Designing a minibinder for a DUF1643 protein

The target is a DUF1643 domain-containing protein from Cyanobacteriota.

Target sequence: MTTEGLDSRNDESVDSPDKALLTIVTNSQDGSATFDMSYQYRYCLTHTWQTLDQPIRQVTFIMLNPSTADAATDDPTIRACSQFAKRWGYNHLTIVNLFAYRTSQPSNLIKAANPIGQGNDSYLLKATETADQVILAWGNWGNLSNRAQTVVDLLAPYHHKLYYLVRNRSGHPRHPLYIKRTTQPKPWR

Starting binder sequence: SSKELYNQMMDQLIAKNPKFADKNTPKSKELRRLVKEYADMIDSGKLTAKEMASKGKEVEKVAA

Folding the sequences together gives this model.
């Protein structure tokens, strides 16, 4: 194989235009999160719960952006996603976002110089590729900078995995926090 | 752990700028001090996002 193939101890980050995309991975017993060096961006968060019957069954949620007010295991949004995941029989949850920029106020995404975050599309692609099902849940702000449509186009090879729980009147998929936990996913189309 | 975070960060910073492999330069000493402080802050798990972003920017500035 090529030297690049041998360098496959390389990960997705080797092909990033700038491996200067420096990241911090925090690990816990139940999962991990990946941030940029400034902690201003969170690219990915995972939780895993396994049973003796152990193939990984992964659901991915794609939301708007990460909050700054997170204790990762106690964040109400992460708890809601975990409850859905467990109800549907998944043992692995991945959370990725349209914008990796951490803020508790979505209006701050307008003011940020780069709200998407360098390399965020690679995390979206990987999280979708490895998922058994993807739940779109970014809310009305997903229209910012045409980002929702750009991500749907990026994920076109995986369109058969894309689902939502509830559509807002805008047509955008609703954030999961206050959706009834018995709600079943519907194909995005 | 704090030590794992420190090593994780320093390995990446050295890969980006090999000058920091030399532990004896004043800039490398400053960077290592800041990265250790930052790793300790992250590992404590109790700091605000504002506090961590401020320290993270300080690290990036010195590493530039």
């Amino acid at each position: 194989m090529t030297t690049e193939g041998l360098d496959s101890r390389n990960d997705e980050s080797v092909d990033s235009p700038d491996k200067a995309l420096l990241t911090i991975v925090t690990n816990s017993q139940d999962g991990s999160a990946t941030f940029d060096m400034s902690y201003q961006y969170r690219y990915c968060l995972t939780h895993t719960w396994q049973t003796l019957d152990q193939p990984i069954r992964q659901v991915t949620f794609i939301m708007l952006n990460p909050s700054t007010a997170d204790a990762a295991t106690d964040d109400p949004t992460i708890r809601a996603c975990s409850q859905f995941a467990k109800r549907w029989g998944y043992n692995h949850l991945t959370i990725v976002n349209l914008f990796a920029y951490r803020t508790s106020q979505p209006s701050n995404l307008i003011k940020a110089a780069n709200p998407i975050g360098q390399g965020n599309d690679s995390y979206l692609l990987k999280a979708t590729e490895t998922a058994d099902q993807v739940i779109l849940a970014w809310g009305n702000w997903g229209n910012l900078s045409n980002r929702a449509q750009t991500v749907v186009d990026l994920l076109a090879p995986y369109h058969h995995k894309l689902y939502y729980l509830v559509r807002n009147r805008s047509g955008h998929p609703r954030h999961p926090l206050y959706i009834k936990r018995t709600t079943q996913p519907k194909p995005w189309r | 752990s704090s030590k794992e975070l420190y090593n994780q960060m320093m390995d990446q910073l050295i890969a980006k700028n090999p000058k920091f492999a030399d532990k004896n330069t004043p800039k490398s000493k400053e960077l290592r001090r800041l990265v250790k402080e930052y790793a300790d802050m992250i590992d404590s798990g109790k700091l605000t996002a504002k506090e961590m972003a401020s320290k993270g920017k300080e690290v990036e500035k010195v590493a530039a």

All structures here, and all verdicts on whether a mutation strengthens, weakens or maintains binding, are computed rather than measured.

Trial 1 applies Q8P+I42L to the starting design, our initial baseline. Q8, in the binder's first helix, hydrogen-bonds to the backbone of target V25, while I42, in the second, rests against target I24 and Y39. The variant ranks lower and is dropped. It cannot be placed reliably on the target. Proline is a plausible culprit, since it disrupts helices and cannot form glutamine's bond, but its effect is not separated from that of I42L.

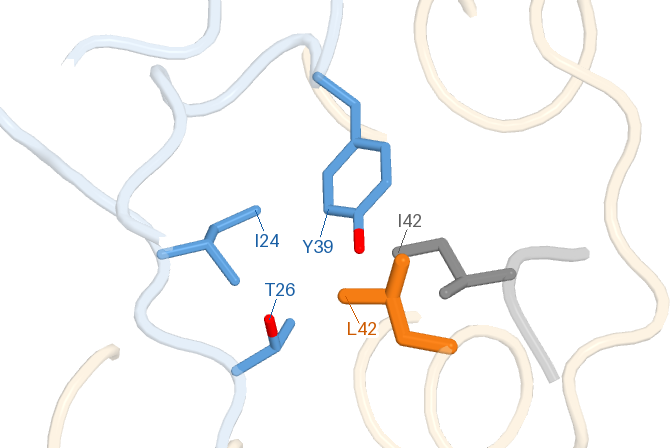
I42L near target I24, T26 and Y39, with the old side chain in gray, the new one in orange and target residues in blue. Each close-up shows one of several predicted models, with close polar atoms joined by dashes; a bond that most other predictions lack is treated as absent in the text.

Trial 2 makes A49Y+E60L in the third helix. A49 touches target T68, and E60 lies against target M37, close to the target's similarly negative D36. This design is predicted to bind far better and becomes the baseline. In a shifted pose, Y49 reaches target Q40, T68 and R102, hydrogen-bonding to Q40, while L60 covers target M37 and S38. The larger contact surface and the relief of charge repulsion probably both contribute.

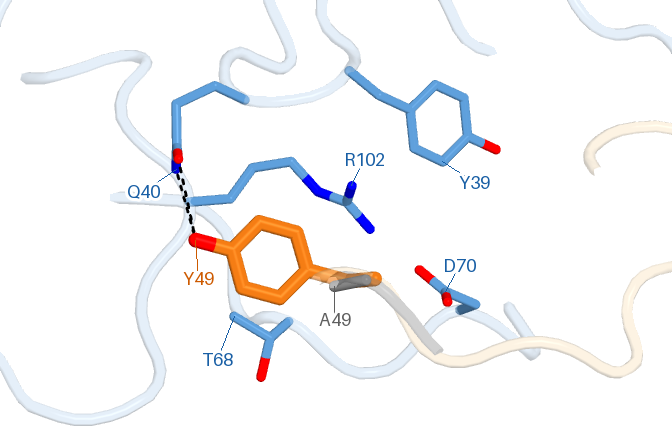
A49Y among target Y39, Q40, T68, D70 and R102.

Trial 3 is Q12L+K16Y+Y38S. Q12 bonds to the backbone of target T23, and K16 contacts target D18 and L22. Y38, in the second helix, leans on target I24 and M37 and bonds to the M37 backbone. The result scores far below the baseline, with no dependable binding pose. Leucine cannot replace glutamine's hydrogen bond and serine lacks tyrosine's reach, so two anchors may be lost at once.

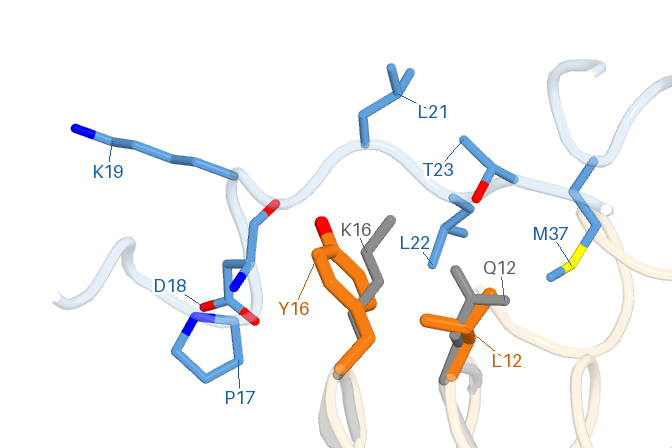
K16Y and Q12L, overlaid on the earlier pose, near target D18, L22, T23 and M37.

Trial 4 introduces two lysines, A15K+M52K. A15 has no lasting contact with the target, while M52, in the third helix, sits against target Y39. The pair is predicted to stabilize the complex, and both are carried forward. K52 keeps the Y39 contact and adds a salt bridge to target D70, a good use of lysine's hydrocarbon stem and charged tip. K15 finds no steady partner, making K52 the likelier source of the gain.

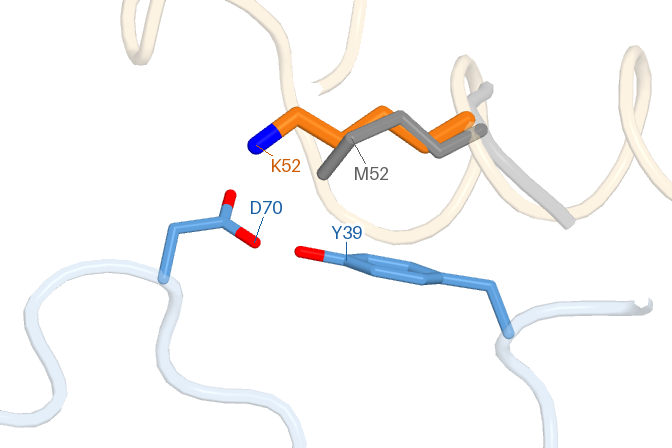
M52K beside target Y39 and D70.

Trial 5 combines Y38H+A53V+V62L. Y38 contacts target I24 and M37 and bonds to the latter's backbone. In the third helix, A53 only grazes target S38 and Y39, and V62 has no regular partner. The design ranks higher, so all three join the baseline. H38 preserves the backbone bond without tyrosine's packing, V53 settles against target Y39 and Q40, and L62 stays unengaged. Valine's added bulk may fill spare room, though binder Y49 loses some packing and no mutation can take sole credit.

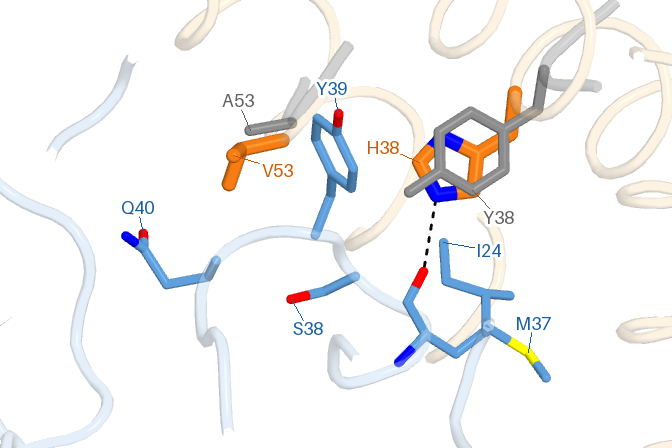
Y38H and A53V with target I24, M37, S38, Y39 and Q40.

Trial 6 tests Q12I+K15Q in the first helix. Q12 bonds to the backbone of target T23 and touches target M37, while K15 just brushes target S13. Predicted binding is far worse. I12 contacts target L22 and M37, and binder L5 and Q8 pick up target I24, but the T23 bond is gone. Extra nonpolar contact seems a poor substitute for it.

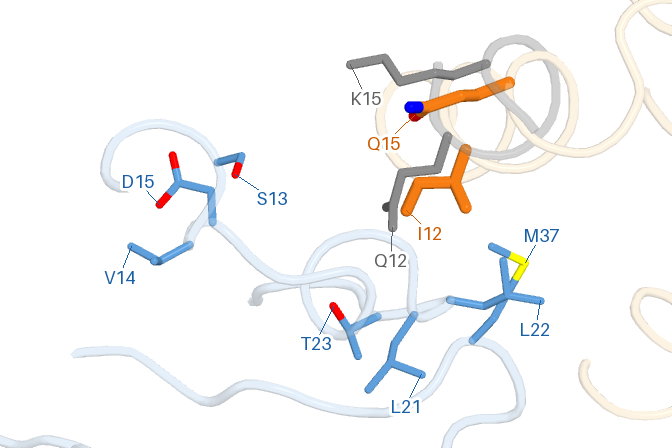
Q12I and K15Q near target S13, L22, T23 and M37.

Trial 7 puts G56P+K57E in the third helix. G56 lightly touches target M37 and S38, as K57 does target S38 and Q40. The variant ranks far lower. Neither new residue holds a contact, and despite some gains elsewhere, binder K52 and V53 come off target Y39 and the salt bridge to target D70 breaks. Proline may distort the helix enough to displace these neighbours.

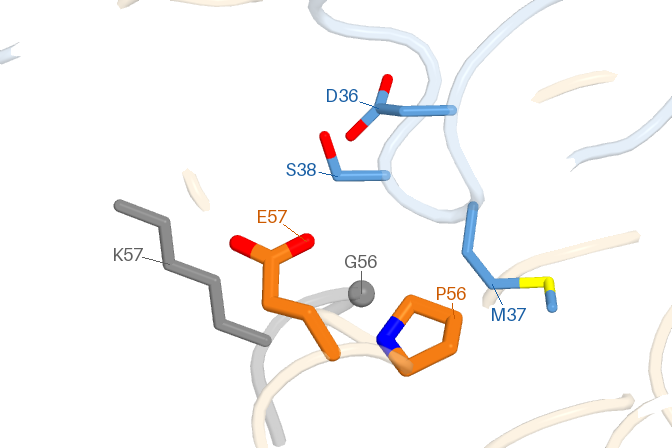
G56P and K57E near target D36, M37 and S38, with the old binder overlaid on the new pose.

Trial 8 is M9R+K15L+K57N. M9, in the first helix, nestles against target I24 and M37, whereas both lysines make only glancing contacts. These mutations are expected to hurt considerably. R9 keeps methionine's partners and bonds to the backbone of target M37, but binder H38 loses its own bond there. L15 and N57 remain peripheral. Placing a charge against a nonpolar patch may be the main cost.

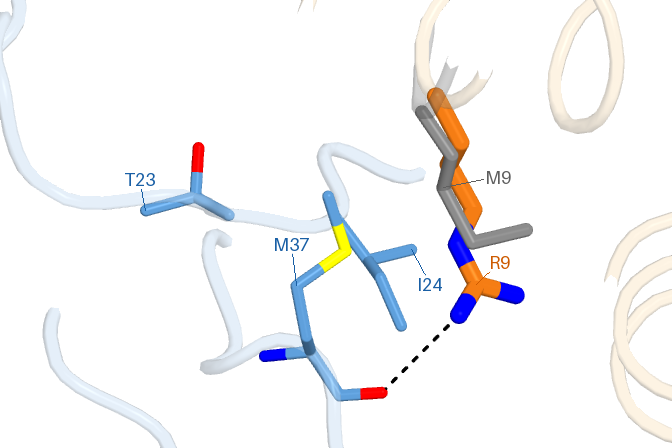
M9R beside target T23, I24 and M37.

Trial 9 tries L5I+Q8N+L60F. L5 skims target V25 and T26, Q8 both touches and hydrogen-bonds to target V25, and L60 covers target M37 and S38. The design scores far below the baseline. I5 remains marginal, N8 loses the bond, and F60 has no stable contact. Similar chemistry is apparently not enough: asparagine may be too short, and phenylalanine the wrong shape.

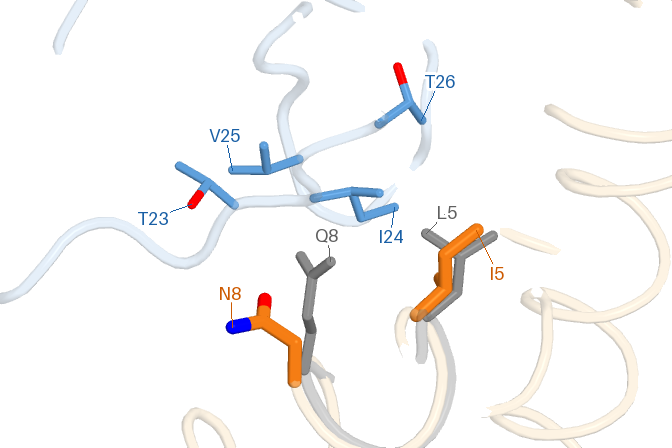
Q8N and L5I along target T23, I24, V25 and T26.

Trial 10 makes Y49S+K57I+L60K. Y49 lies against target T68 and R102 and bonds to target Q40 and the R102 backbone. K57 is at the fringe, and L60 rests on target M37 and S38. The set is predicted to destabilize the complex. S49 keeps T68 and bonds to R102 but loses Q40, I57 hardly engages, and K60 trades M37 for a salt bridge to target D36. That charge pair seems unable to repay the lost contacts.

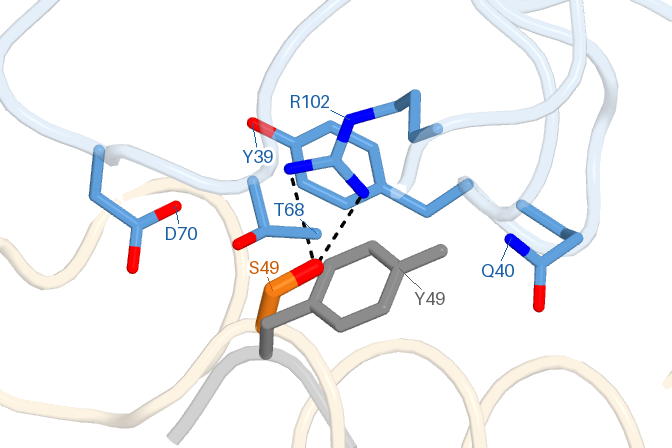
Y49S among target Y39, Q40, T68, D70 and R102.

Trial 11 pairs Q8W+L13V in the first helix, where Q8 bonds to target V25 and L13 touches target M37. It ranks far lower. W8 lies over target I24 and V25 and bonds to the backbone of target T23 instead, while V13 still reaches M37. These contacts look reasonable and do not readily explain so large a drop.

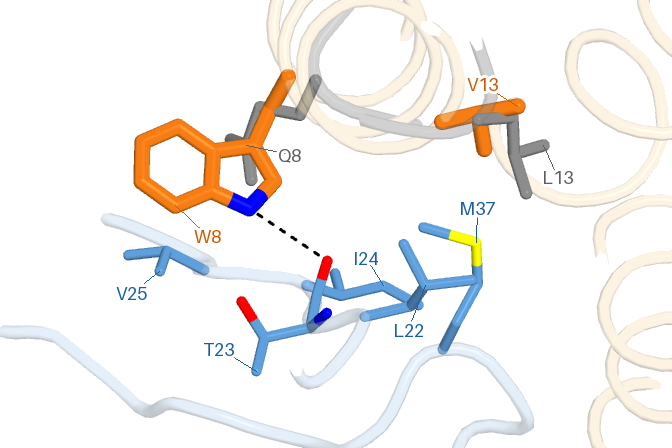
Q8W and L13V with target L22, T23, I24, V25 and M37.

Trial 12 is Q8W+M9I+V59W. Q8 holds the backbone of target V25, M9 meets target I24 and M37, and V59, in the third helix, scarcely reaches M37. The variant is predicted to bind far worse. Its pose is too uncertain to read contacts from, though two bulky tryptophans and a branched isoleucine could be hard to accommodate.

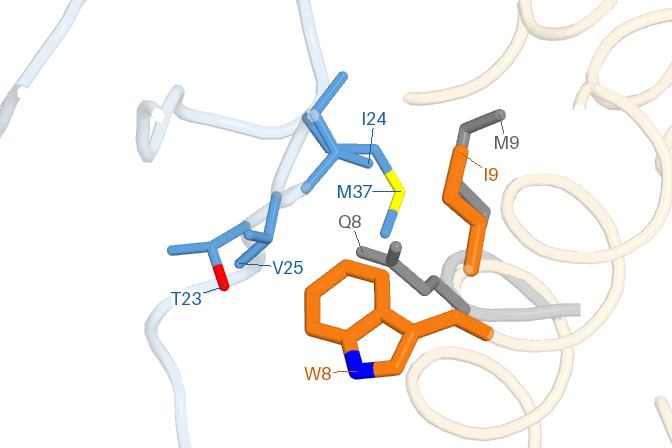
Q8W and M9I, overlaid on the earlier pose, near target T23, I24, V25 and M37.

Trial 13 makes K57M+V59I. K57 has faint contact with target S38 and Q40, and V59 with target M37. The pair scores below the baseline. M57 now sits more fully against S38 and Q40, while I59 remains at the edge. The contacts offer no clear reason for the decline.

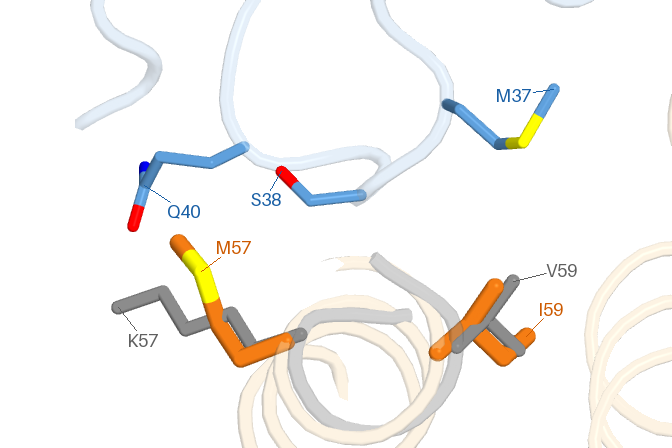
K57M and V59I beside target M37, S38 and Q40.

Trial 14 combines L13V+K16Y+G56A. L13 contacts target M37, K16 lies along target L22, and G56 grazes target M37 and S38. The combination is predicted to destabilize the complex greatly, and no trustworthy pose emerges. L13V and K16Y have each appeared in an earlier losing set, but neither is isolated, and even alanine might crowd position 56.

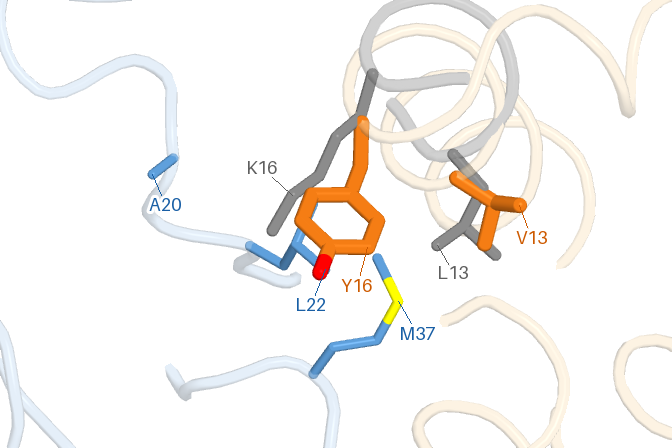
K16Y and L13V, overlaid on the earlier pose, near target A20, L22 and M37.

Trial 15 replaces two lysines with K16V+K52H. K16 rests on target L22, and K52 spans target Y39 and D70. The design ranks far lower. V16 only skims target A20 and L22, and H52 keeps Y39 but loses the salt bridge. Both replacements are shorter than lysine, and histidine is mostly uncharged, so lost reach and charge are likely causes.

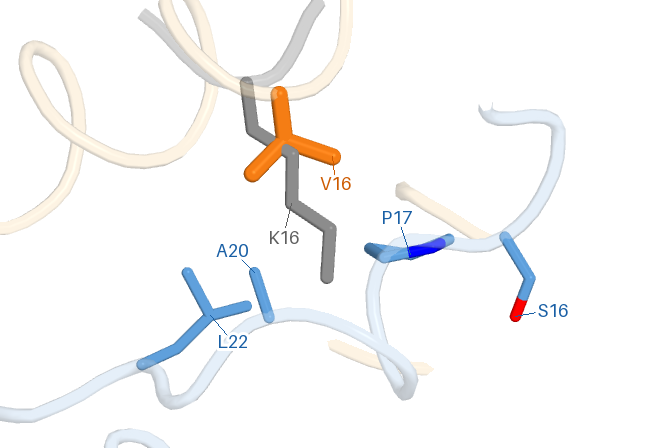
K16V near target S16, P17, A20 and L22.

Trial 16 tests L13A+G56P. L13 leans on target M37, while G56 lies just within reach of target M37 and S38. The mutations are expected to hurt badly. The binder's placement is unresolved, but trimming a nonpolar contact while putting proline inside a helix could undermine the fit around M37.

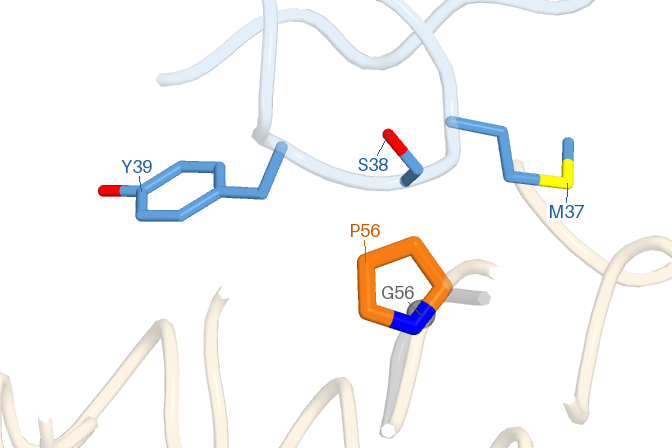
G56P, overlaid on the earlier pose, near target M37, S38 and Y39.

Trial 17 is Q8L+K52R+L60F. Q8 bonds to target V25, K52 pairs with target D70 across target Y39, and L60 contacts target M37 and S38. The variant scores far below the baseline and has no reliable pose. Arginine preserves the positive charge, so suspicion falls more on L8, whose side chain cannot hydrogen-bond, and on F60, which lost contact in trial 9.

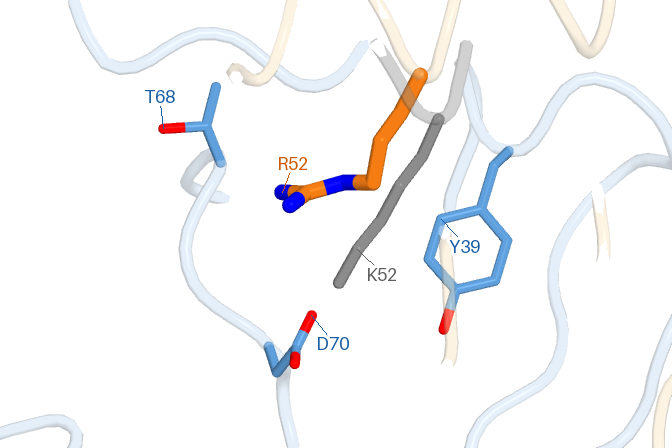
K52R with target Y39, T68 and D70.

Trial 18 makes M9E+K16Y+G56D. M9 sits against target I24 and M37, K16 touches target L22, and G56 brushes target M37 and S38. Predicted binding is far worse, again without a credible pose. The new negative charges may be unwelcome near the target's nonpolar M37 and acidic D36, although K16Y could share the blame.

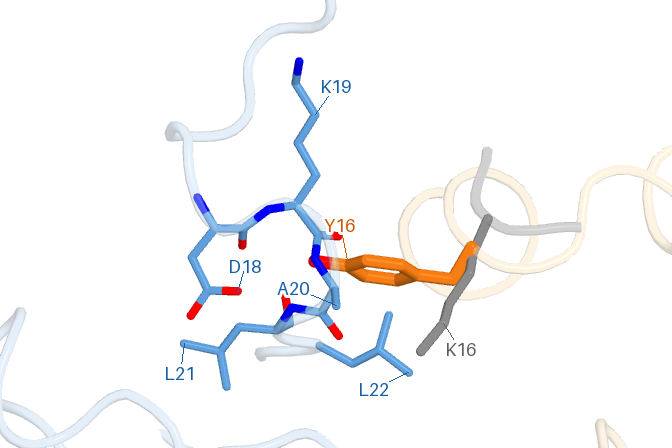
K16Y, overlaid on the earlier pose, near target D18, K19, A20, L21 and L22.

The best design overall is the one from trial 5. It carries A15K+Y38H+A49Y+M52K+A53V+E60L+V62L, ranks far higher than the start, and has a confidently predicted interface.

Final binder sequence: SSKELYNQMMDQLIKKNPKFADKNTPKSKELRRLVKEHADMIDSGKLTYKEKVSKGKEVLKLAA

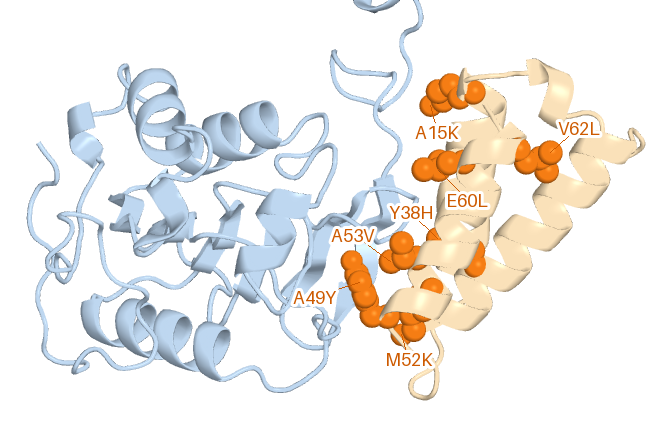
The final complex, with the target in pale blue, the binder in pale orange and side chains that differ from the start as orange spheres.

What does this target want from a binder? Every trial changes several residues, so lessons about single positions are inferences. On the first helix, the predictions favor glutamines at 8 and 12, long and polar enough to bond to the target's strand backbone at V25 and T23. They favor nonpolar side chains around target M37, supplied by binder M9, L13 and L60, and a long, flexible K16 against target L22. On the second helix, position 38 suits a hydrogen-bond donor that reaches the M37 backbone, as histidine and tyrosine both do, while I42 gives target Y39 a nonpolar partner.

On the third helix, the predictions favor tyrosine at 49 to span target Q40, T68 and R102, lysine at 52 to cross target Y39 and pair with D70, and a compact valine at 53. They disfavor proline in the helices, charged residues at 9 or 60, tyrosine at 16, phenylalanine at 60, smaller side chains at 13, and the replacements tried for G56. Above all, they argue against trading the backbone hydrogen bonds of binder Q8 and Q12 for extra nonpolar contact.